Engineer: A phenylalanine on a helix, near a strand carrying another, marks this site on a leucine-rich repeat protein from Segatella copri.

The target is LMTASSAMAQEAKFEVISGLRYLLDTGAKTATLMPKTDSKYSGDIIIPEKVKGNDGVEYVVTSLSDGCFGSCSALTSITIPSSVTSLDFDCFKDCSGLETIYFKGKVPK

The starting design, a 63-residue minibinder, is MYDFELRKISEDEDSVEYQLNVFEDGEIIYTLIPSIPKSKSDLFAYPLRVAIGEFLKKIDLFQ

Folding the sequences together gives this model.
Amino acid sequence: LMTASSAMAQEAKFEVISGLRYLLDTGAKTATLMPKTDSKYSGDIIIPEKVKGNDGVEYVVTSLSDGCFGSCSALTSITIPSSVTSLDFDCFKDCSGLETIYFKGKVPK
Amino acid sequence: MYDFELRKISEDEDSVEYQLNVFEDGEIIYTLIPSIPKSKSDLFAYPLRVAIGEFLKKIDLFQ
Repeated sequence: LMTASSAMAQEAKFEVISGLRYLLDTGAKTATLMPKTDSKYSGDIIIPEKVKGNDGVEYVVTSLSDGCFGSCSALTSITIPSSVTSLDFDCFKDCSGLETIYFKGKVPK
Repeated sequence: MYDFELRKISEDEDSVEYQLNVFEDGEIIYTLIPSIPKSKSDLFAYPLRVAIGEFLKKIDLFQ
């Protein structure tokens, strides 16, 4: 009864967690890293395998959105967790300052 | 499990050298240093795709 209603909600919500912007899928318990809305990612970024939403629920980071790091010229390094299983390498387009990419565990396809 | 590091290590007016290091249990087991023309790719990931592709092919030969 309640589970059917919750499943049909198919809620997706944006949260910024530790400076990284996610689109959380409450039904699947997954997170997609999204571009920031009013700035660009910069410096050294470590993408976690899991994040806890403001609802206290744990979400697995499984994907990076198309263009997530587009034109992030101040991004110098990024660490991709093994939970991200596919990656469009165009997501790093115009990251002119990027020096190092780390892949933990395996390389996304 | 492997960890991968792709670094930009040098550049001149025509090309950029990258170093791919592959780690197993924290130790480097494979290194490749491709040189990519600056004029050929507006995609940062091109050298990554090439270098990691060669490594994965090598792993398959050991399987």

How do they meet?

Analyst: All structures and binding effects here are computed, not measured. The binder's first strand pairs with target residues Glu99 to Gly105, while its helix lies against target Phe89, Phe103 and Val107. Residues numbered 87 and above are always the target's. Each mutant is compared with the incumbent, the best design so far.

Engineer: What about F4Q with A45G? Binder Phe4, on the strand, makes a backbone hydrogen bond with Phe103 and touches Phe103, Lys106 and Val107. Ala45, on the helix, meets Phe89.

Analyst: The pair is expected to hurt, and no reliable bound arrangement emerges. Glutamine puts a polar group among nonpolar neighbours and glycine can loosen a helix, so either could be responsible.

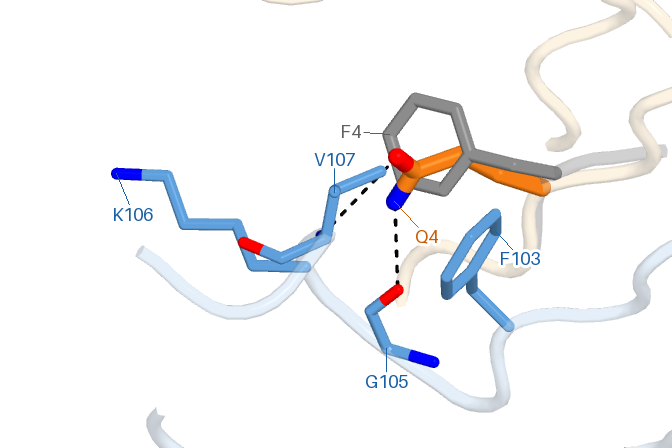
F4Q beside target Phe103, Lys106 and Val107, with the old side chain gray, the new one orange and target residues blue. Only one of the repeated predictions is pictured each time, with dashes for its possible hydrogen bonds; the description keeps to bonds found in a majority of the models.

Engineer: And F4L with A45S, at those same contacts?

Analyst: Predicted binding is about unchanged, so the incumbent stays. Leu4 keeps Phe103 and Val107 but loses Lys106, Ser45 still touches Phe89, and binder Tyr2 gains a backbone hydrogen bond with Lys106. A nonpolar residue at 4 and a small one at 45 seem tolerable together.

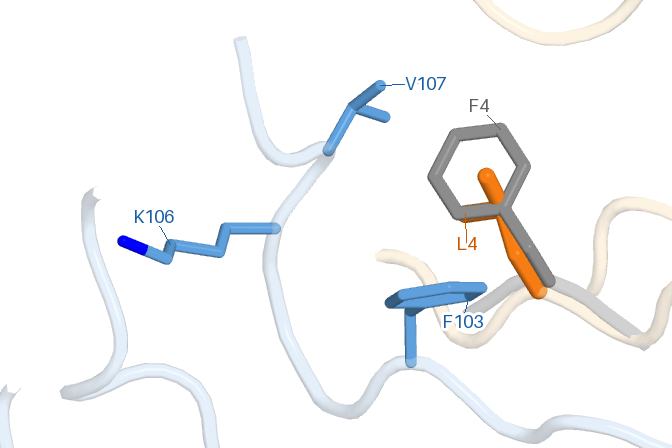
F4L with target Phe103, Lys106 and Val107.

Engineer: Binder Arg7, on the strand, rests against target Thr100. What does R7E do?

Analyst: It is expected to hurt, leaving the binder's placement uncertain. Reversing the charge near target Glu99 may introduce repulsion.

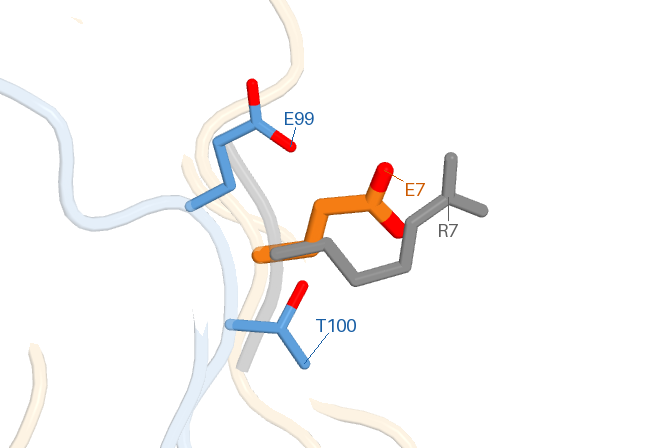
R7E near target Glu99 and Thr100.

Engineer: Take F4Y with I52V. Phe4 lies against Phe103, Lys106 and Val107, and the helix's Ile52 also reaches Val107.

Analyst: These are expected to help greatly, and the mutant becomes the incumbent. Both new residues keep the old contacts, while binder Phe44 gains Phe89 and Leu48 gains Val107. Keeping the ring while trimming residue 52 may let the helix settle closer, but neither replacement can be credited alone.

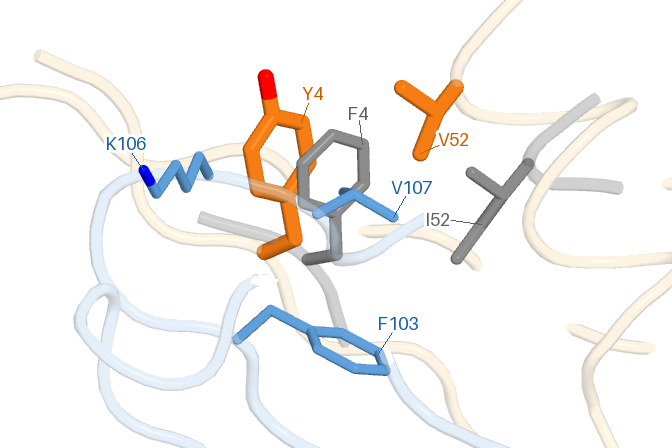
F4Y and I52V with target Phe103, Lys106 and Val107.

Engineer: Binder Asp3 now forms a salt bridge with target Lys104 and hydrogen-bonds to the backbone of Gly105. How does D3E fare?

Analyst: Expect it to hurt. Glu3 keeps the salt bridge but loses the Gly105 bond, while Tyr4 leaves Lys106 and Phe44 leaves Phe89. With the charge unchanged, aspartate's shorter reach is probably what suits this spot.

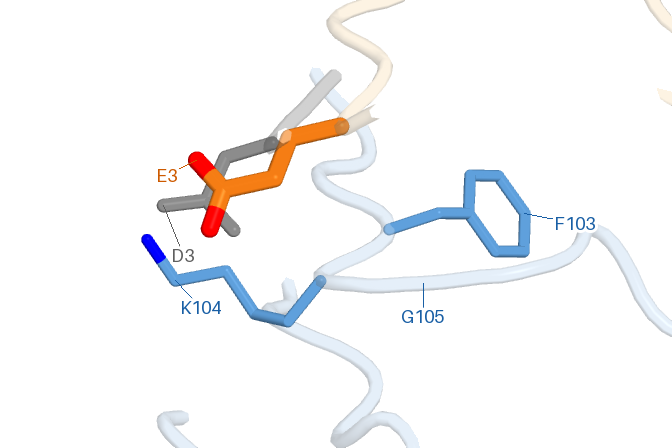
D3E with target Phe103, Lys104 and Gly105.

Engineer: What of K8E with F44Y? Binder Lys8 pairs with target Glu99 through the backbone, and Phe44, in a loop, touches Phe89, Leu98, Glu99 and Ile101.

Analyst: Together they are expected to hurt badly, with no dependable model of the complex. Glu8 might repel Glu99, or the tyrosine hydroxyl might sit poorly in a mostly nonpolar patch.

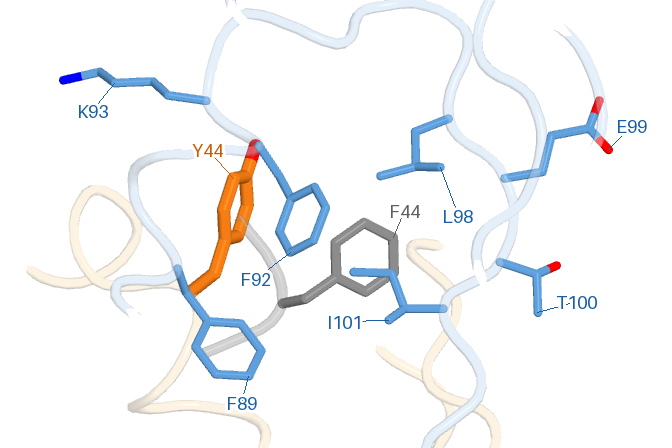
F44Y among target Phe89, Leu98, Glu99 and Ile101.

Engineer: Suppose Phe44, on that same patch, undergoes F44W alone.

Analyst: That is expected to help, and it is carried forward. Trp44 keeps Leu98, Glu99 and Ile101 and adds Thr100, though it gives up Phe89. The broader ring probably covers more of the surface beside the target's strand.

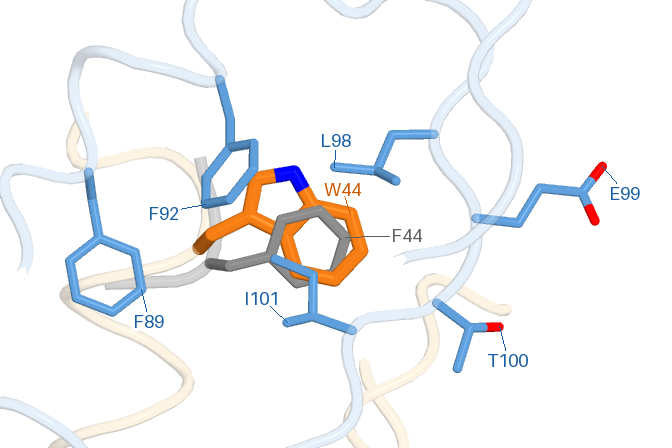
F44W with target Phe89, Leu98, Glu99, Thr100 and Ile101.

Engineer: How about R7K with L48Y? Arg7 touches Thr100, and Leu48, on the binder's helix, touches Phe89, Phe103 and Val107.

Analyst: This mutant is expected to help and takes over as incumbent. Lys7 retains the positive charge and the Thr100 contact. Tyr48 keeps the leucine's partners and hydrogen-bonds to the backbone of Pro108. Trp44 gains Phe89, while binder Glu5 loses Thr100. A ring with a polar tip plausibly suits this spot, though Lys7 may contribute.

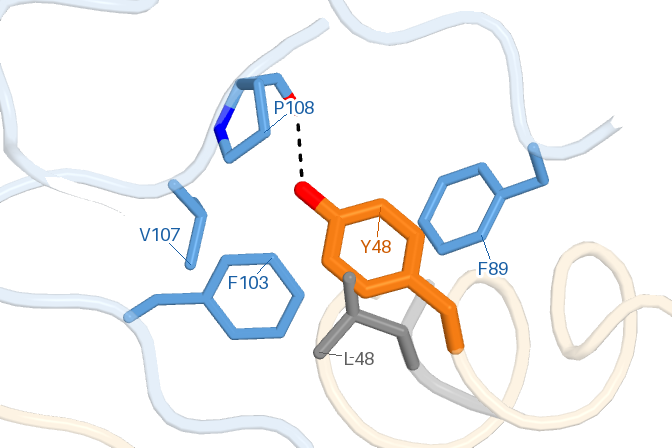
L48Y with target Phe89, Phe103, Val107 and Pro108.

Engineer: Ala45 touches only Phe89. What happens with A45L?

Analyst: The replacement is expected to hurt. Leu45 reaches Leu87, Phe89 and Phe103, and some neighbours gain contacts, but Trp44 and Tyr48 both lose Phe89, and Tyr4 loses Val107. The added bulk seems to displace the rings from their partners.

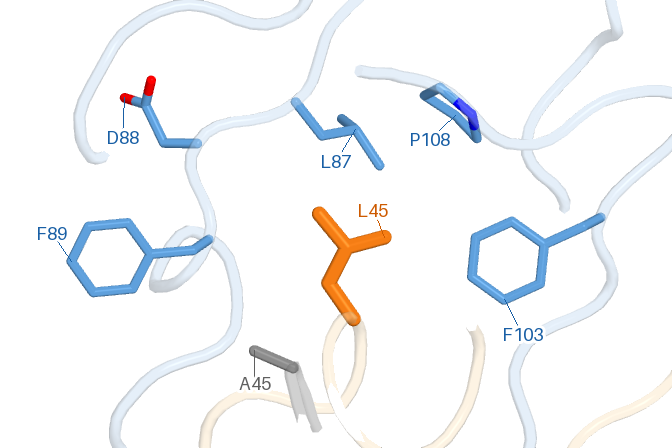
A45L with target Leu87, Phe89 and Phe103.

Engineer: Binder Leu6 meets the target only through backbone hydrogen bonding with Ile101. What about L6A?

Analyst: It is expected to hurt a great deal. The backbone pairing survives and Glu5 regains Thr100, but Lys7 loses Thr100 and Tyr48 its bond to Pro108. The contacts hardly explain so large an effect. Leucine may brace the binder's own fold, and alanine is also less suited to strands.

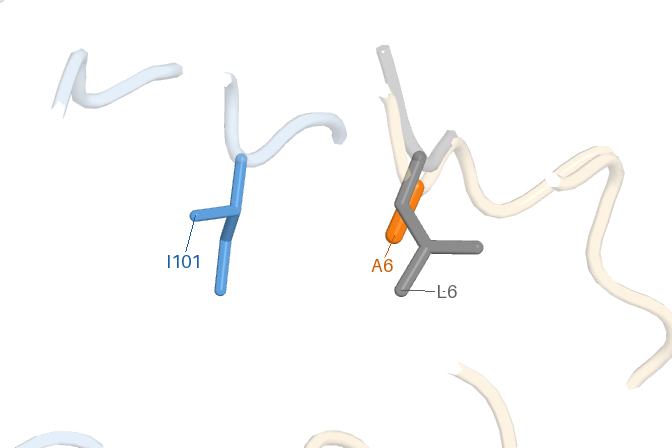
L6A opposite target Ile101.

Engineer: And L6E, at that same pairing with Ile101?

Analyst: It too is expected to hurt severely, and the binder finds no convincing position. If this side chain is normally buried, a charge would be costly there. That would fit alanine's result, with both lacking leucine's nonpolar bulk.

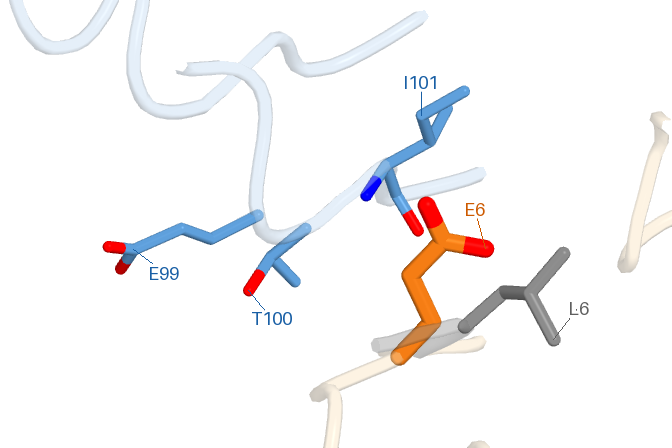
L6E laid onto the earlier design's pose, near target Glu99, Thr100 and Ile101.

Engineer: Consider K7N with Y48K. Lys7 touches Thr100, while Tyr48 lies against Phe89, Phe103 and Val107 and bonds to Pro108.

Analyst: They are expected to hurt substantially. Asn7 hydrogen-bonds to Thr100, and Lys48 keeps Phe103, Val107 and the Pro108 bond, but neither Lys48 nor Trp44 touches Phe89. Hydrogen bonds apparently cannot make up for the lost ring at 48, the lost charge at 7, or both.

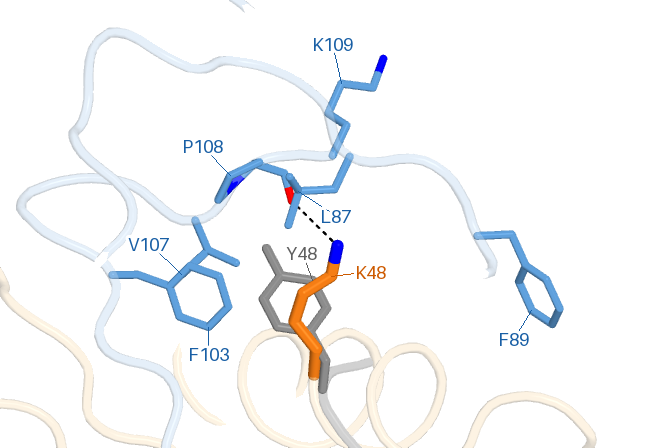
Y48K with target Phe89, Phe103, Val107 and Pro108.

Engineer: What about D3E with Y48P? Asp3 touches Lys104 and bonds to Gly105, and Tyr48 has the partners just described.

Analyst: This combination is expected to hurt heavily, and no trustworthy complex is predicted. D3E was already unfavorable in an earlier incumbent, and proline probably adds damage by removing the ring and distorting the helix.

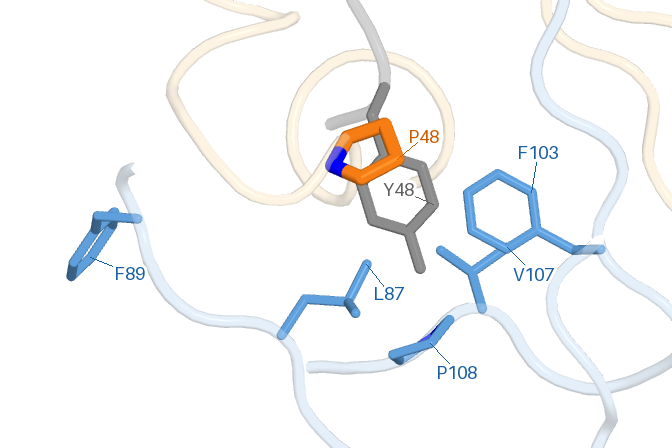
Y48P near target Phe89, Phe103, Val107 and Pro108.

Engineer: Take L6A with K8H, whose original residues pair with the backbones of Ile101 and Glu99.

Analyst: The mutant is expected to hurt markedly. Both pairings persist and His8 adds contact with Glu99, but Tyr48 again loses its Pro108 bond. L6A alone carries a large predicted penalty, so this says little about histidine except that it offers no rescue.

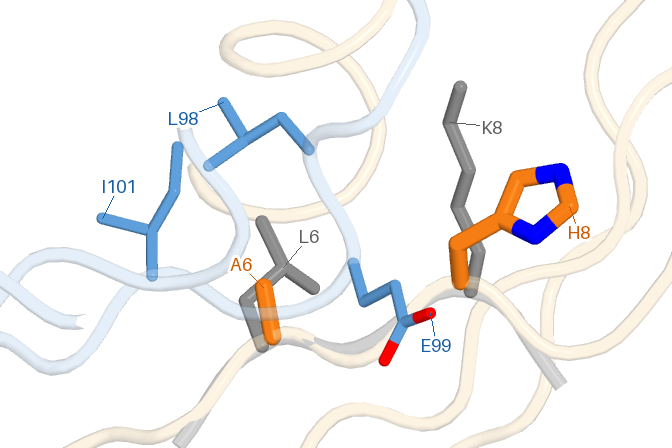
L6A and K8H with target Leu98, Glu99 and Ile101.

Engineer: How do Y2E and L43R fare? Both sit in binder loops, Tyr2 bonding to Gly105 through the backbone and Leu43 touching Lys93.

Analyst: They are expected to make little difference, and neither is kept. Glu2 preserves the backbone bond, and Tyr4 regains Lys106. Arg43 forms a salt bridge with target Asp90 but sits near the positive Lys93, so attraction and repulsion may cancel.

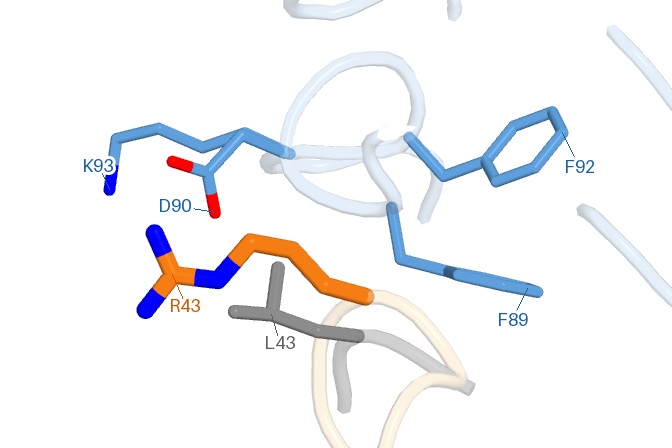
L43R with target Asp90 and Lys93.

Engineer: And L43Q with A45L, where the incumbent touches Lys93 and Phe89 respectively?

Analyst: These replacements are expected to hurt. Gln43 trades Lys93 for Phe89, and Leu45 again reaches Leu87, Phe89 and Phe103. Trp44 and Tyr48 lose Phe89, and the Pro108 bond goes too. The resemblance to A45L alone suggests crowding at 45.

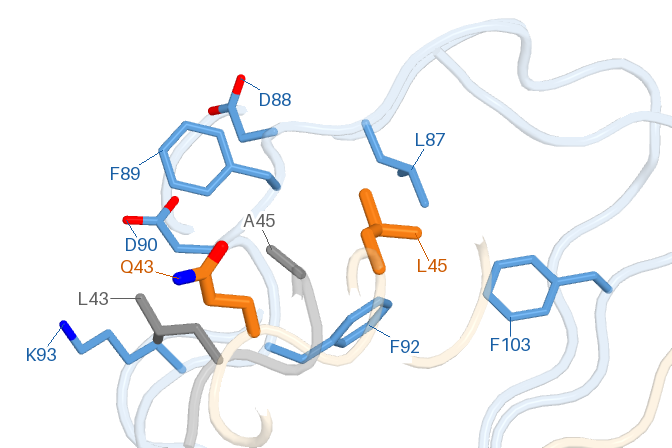
L43Q and A45L with target Leu87, Phe89, Lys93 and Phe103.

Engineer: What about I9V with I59L? Neither Ile9, on the binder's strand, nor Ile59, on its helix, touches the target consistently.

Analyst: The pair is expected to help, and both are kept. Val9 still makes no lasting contact, but Leu59 reaches Pro108. Leucine's shape may suit both the helix and that nonpolar ring, although an indirect effect of Val9 cannot be excluded.

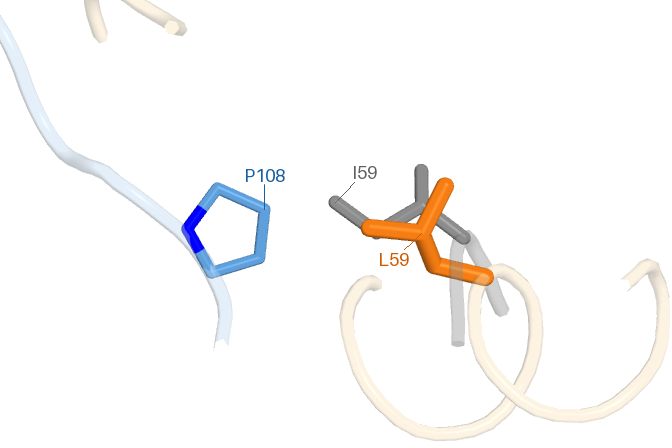
I59L beside target Pro108.

Engineer: Which design comes out best overall?

Analyst: That last mutant, carrying F4Y, R7K, I9V, F44W, L48Y, I52V and I59L. It is predicted to bind far better than the start, with a confidently modelled interface.

Its sequence is MYDYELKKVSEDEDSVEYQLNVFEDGEIIYTLIPSIPKSKSDLWAYPYRVAVGEFLKKLDLFQ

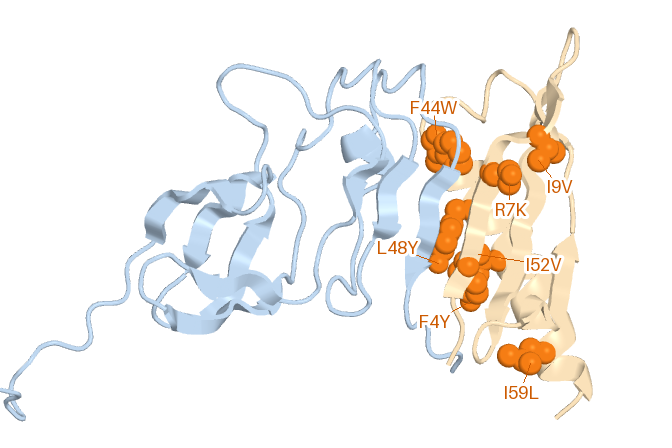
The final complex, with the target pale blue, the binder pale orange and side chains that differ from the start as orange spheres.

Engineer: So what does this target want from a binder?

Analyst: The predictions favor a strand paired with the target's backbone, with binder residues 2, 4, 6 and 8 bonding to Gly105, Phe103, Ile101 and Glu99. Along it they favor a short acidic aspartate at 3 for Lys104 and Gly105, tyrosine at 4 against Phe103, leucine's nonpolar bulk at 6, and a positive side chain at 7.

Beside the strand, they favor tryptophan at 44 over Phe89, Leu98 and Ile101, a small residue at 45, and tyrosine at 48 against Phe89 and Phe103. The final model lacks that tyrosine's Pro108 bond, so its ring may matter more. Valine at 52 and leucine at 59 belong to the best design, though each arrived with another replacement, as did the tyrosines.

The predictions argue against lengthening residue 3, shrinking or charging 6, making 7 acidic, and crowding Phe89 from 45. Lysine or proline at 48 is also suspect, though each appears only in a double mutant.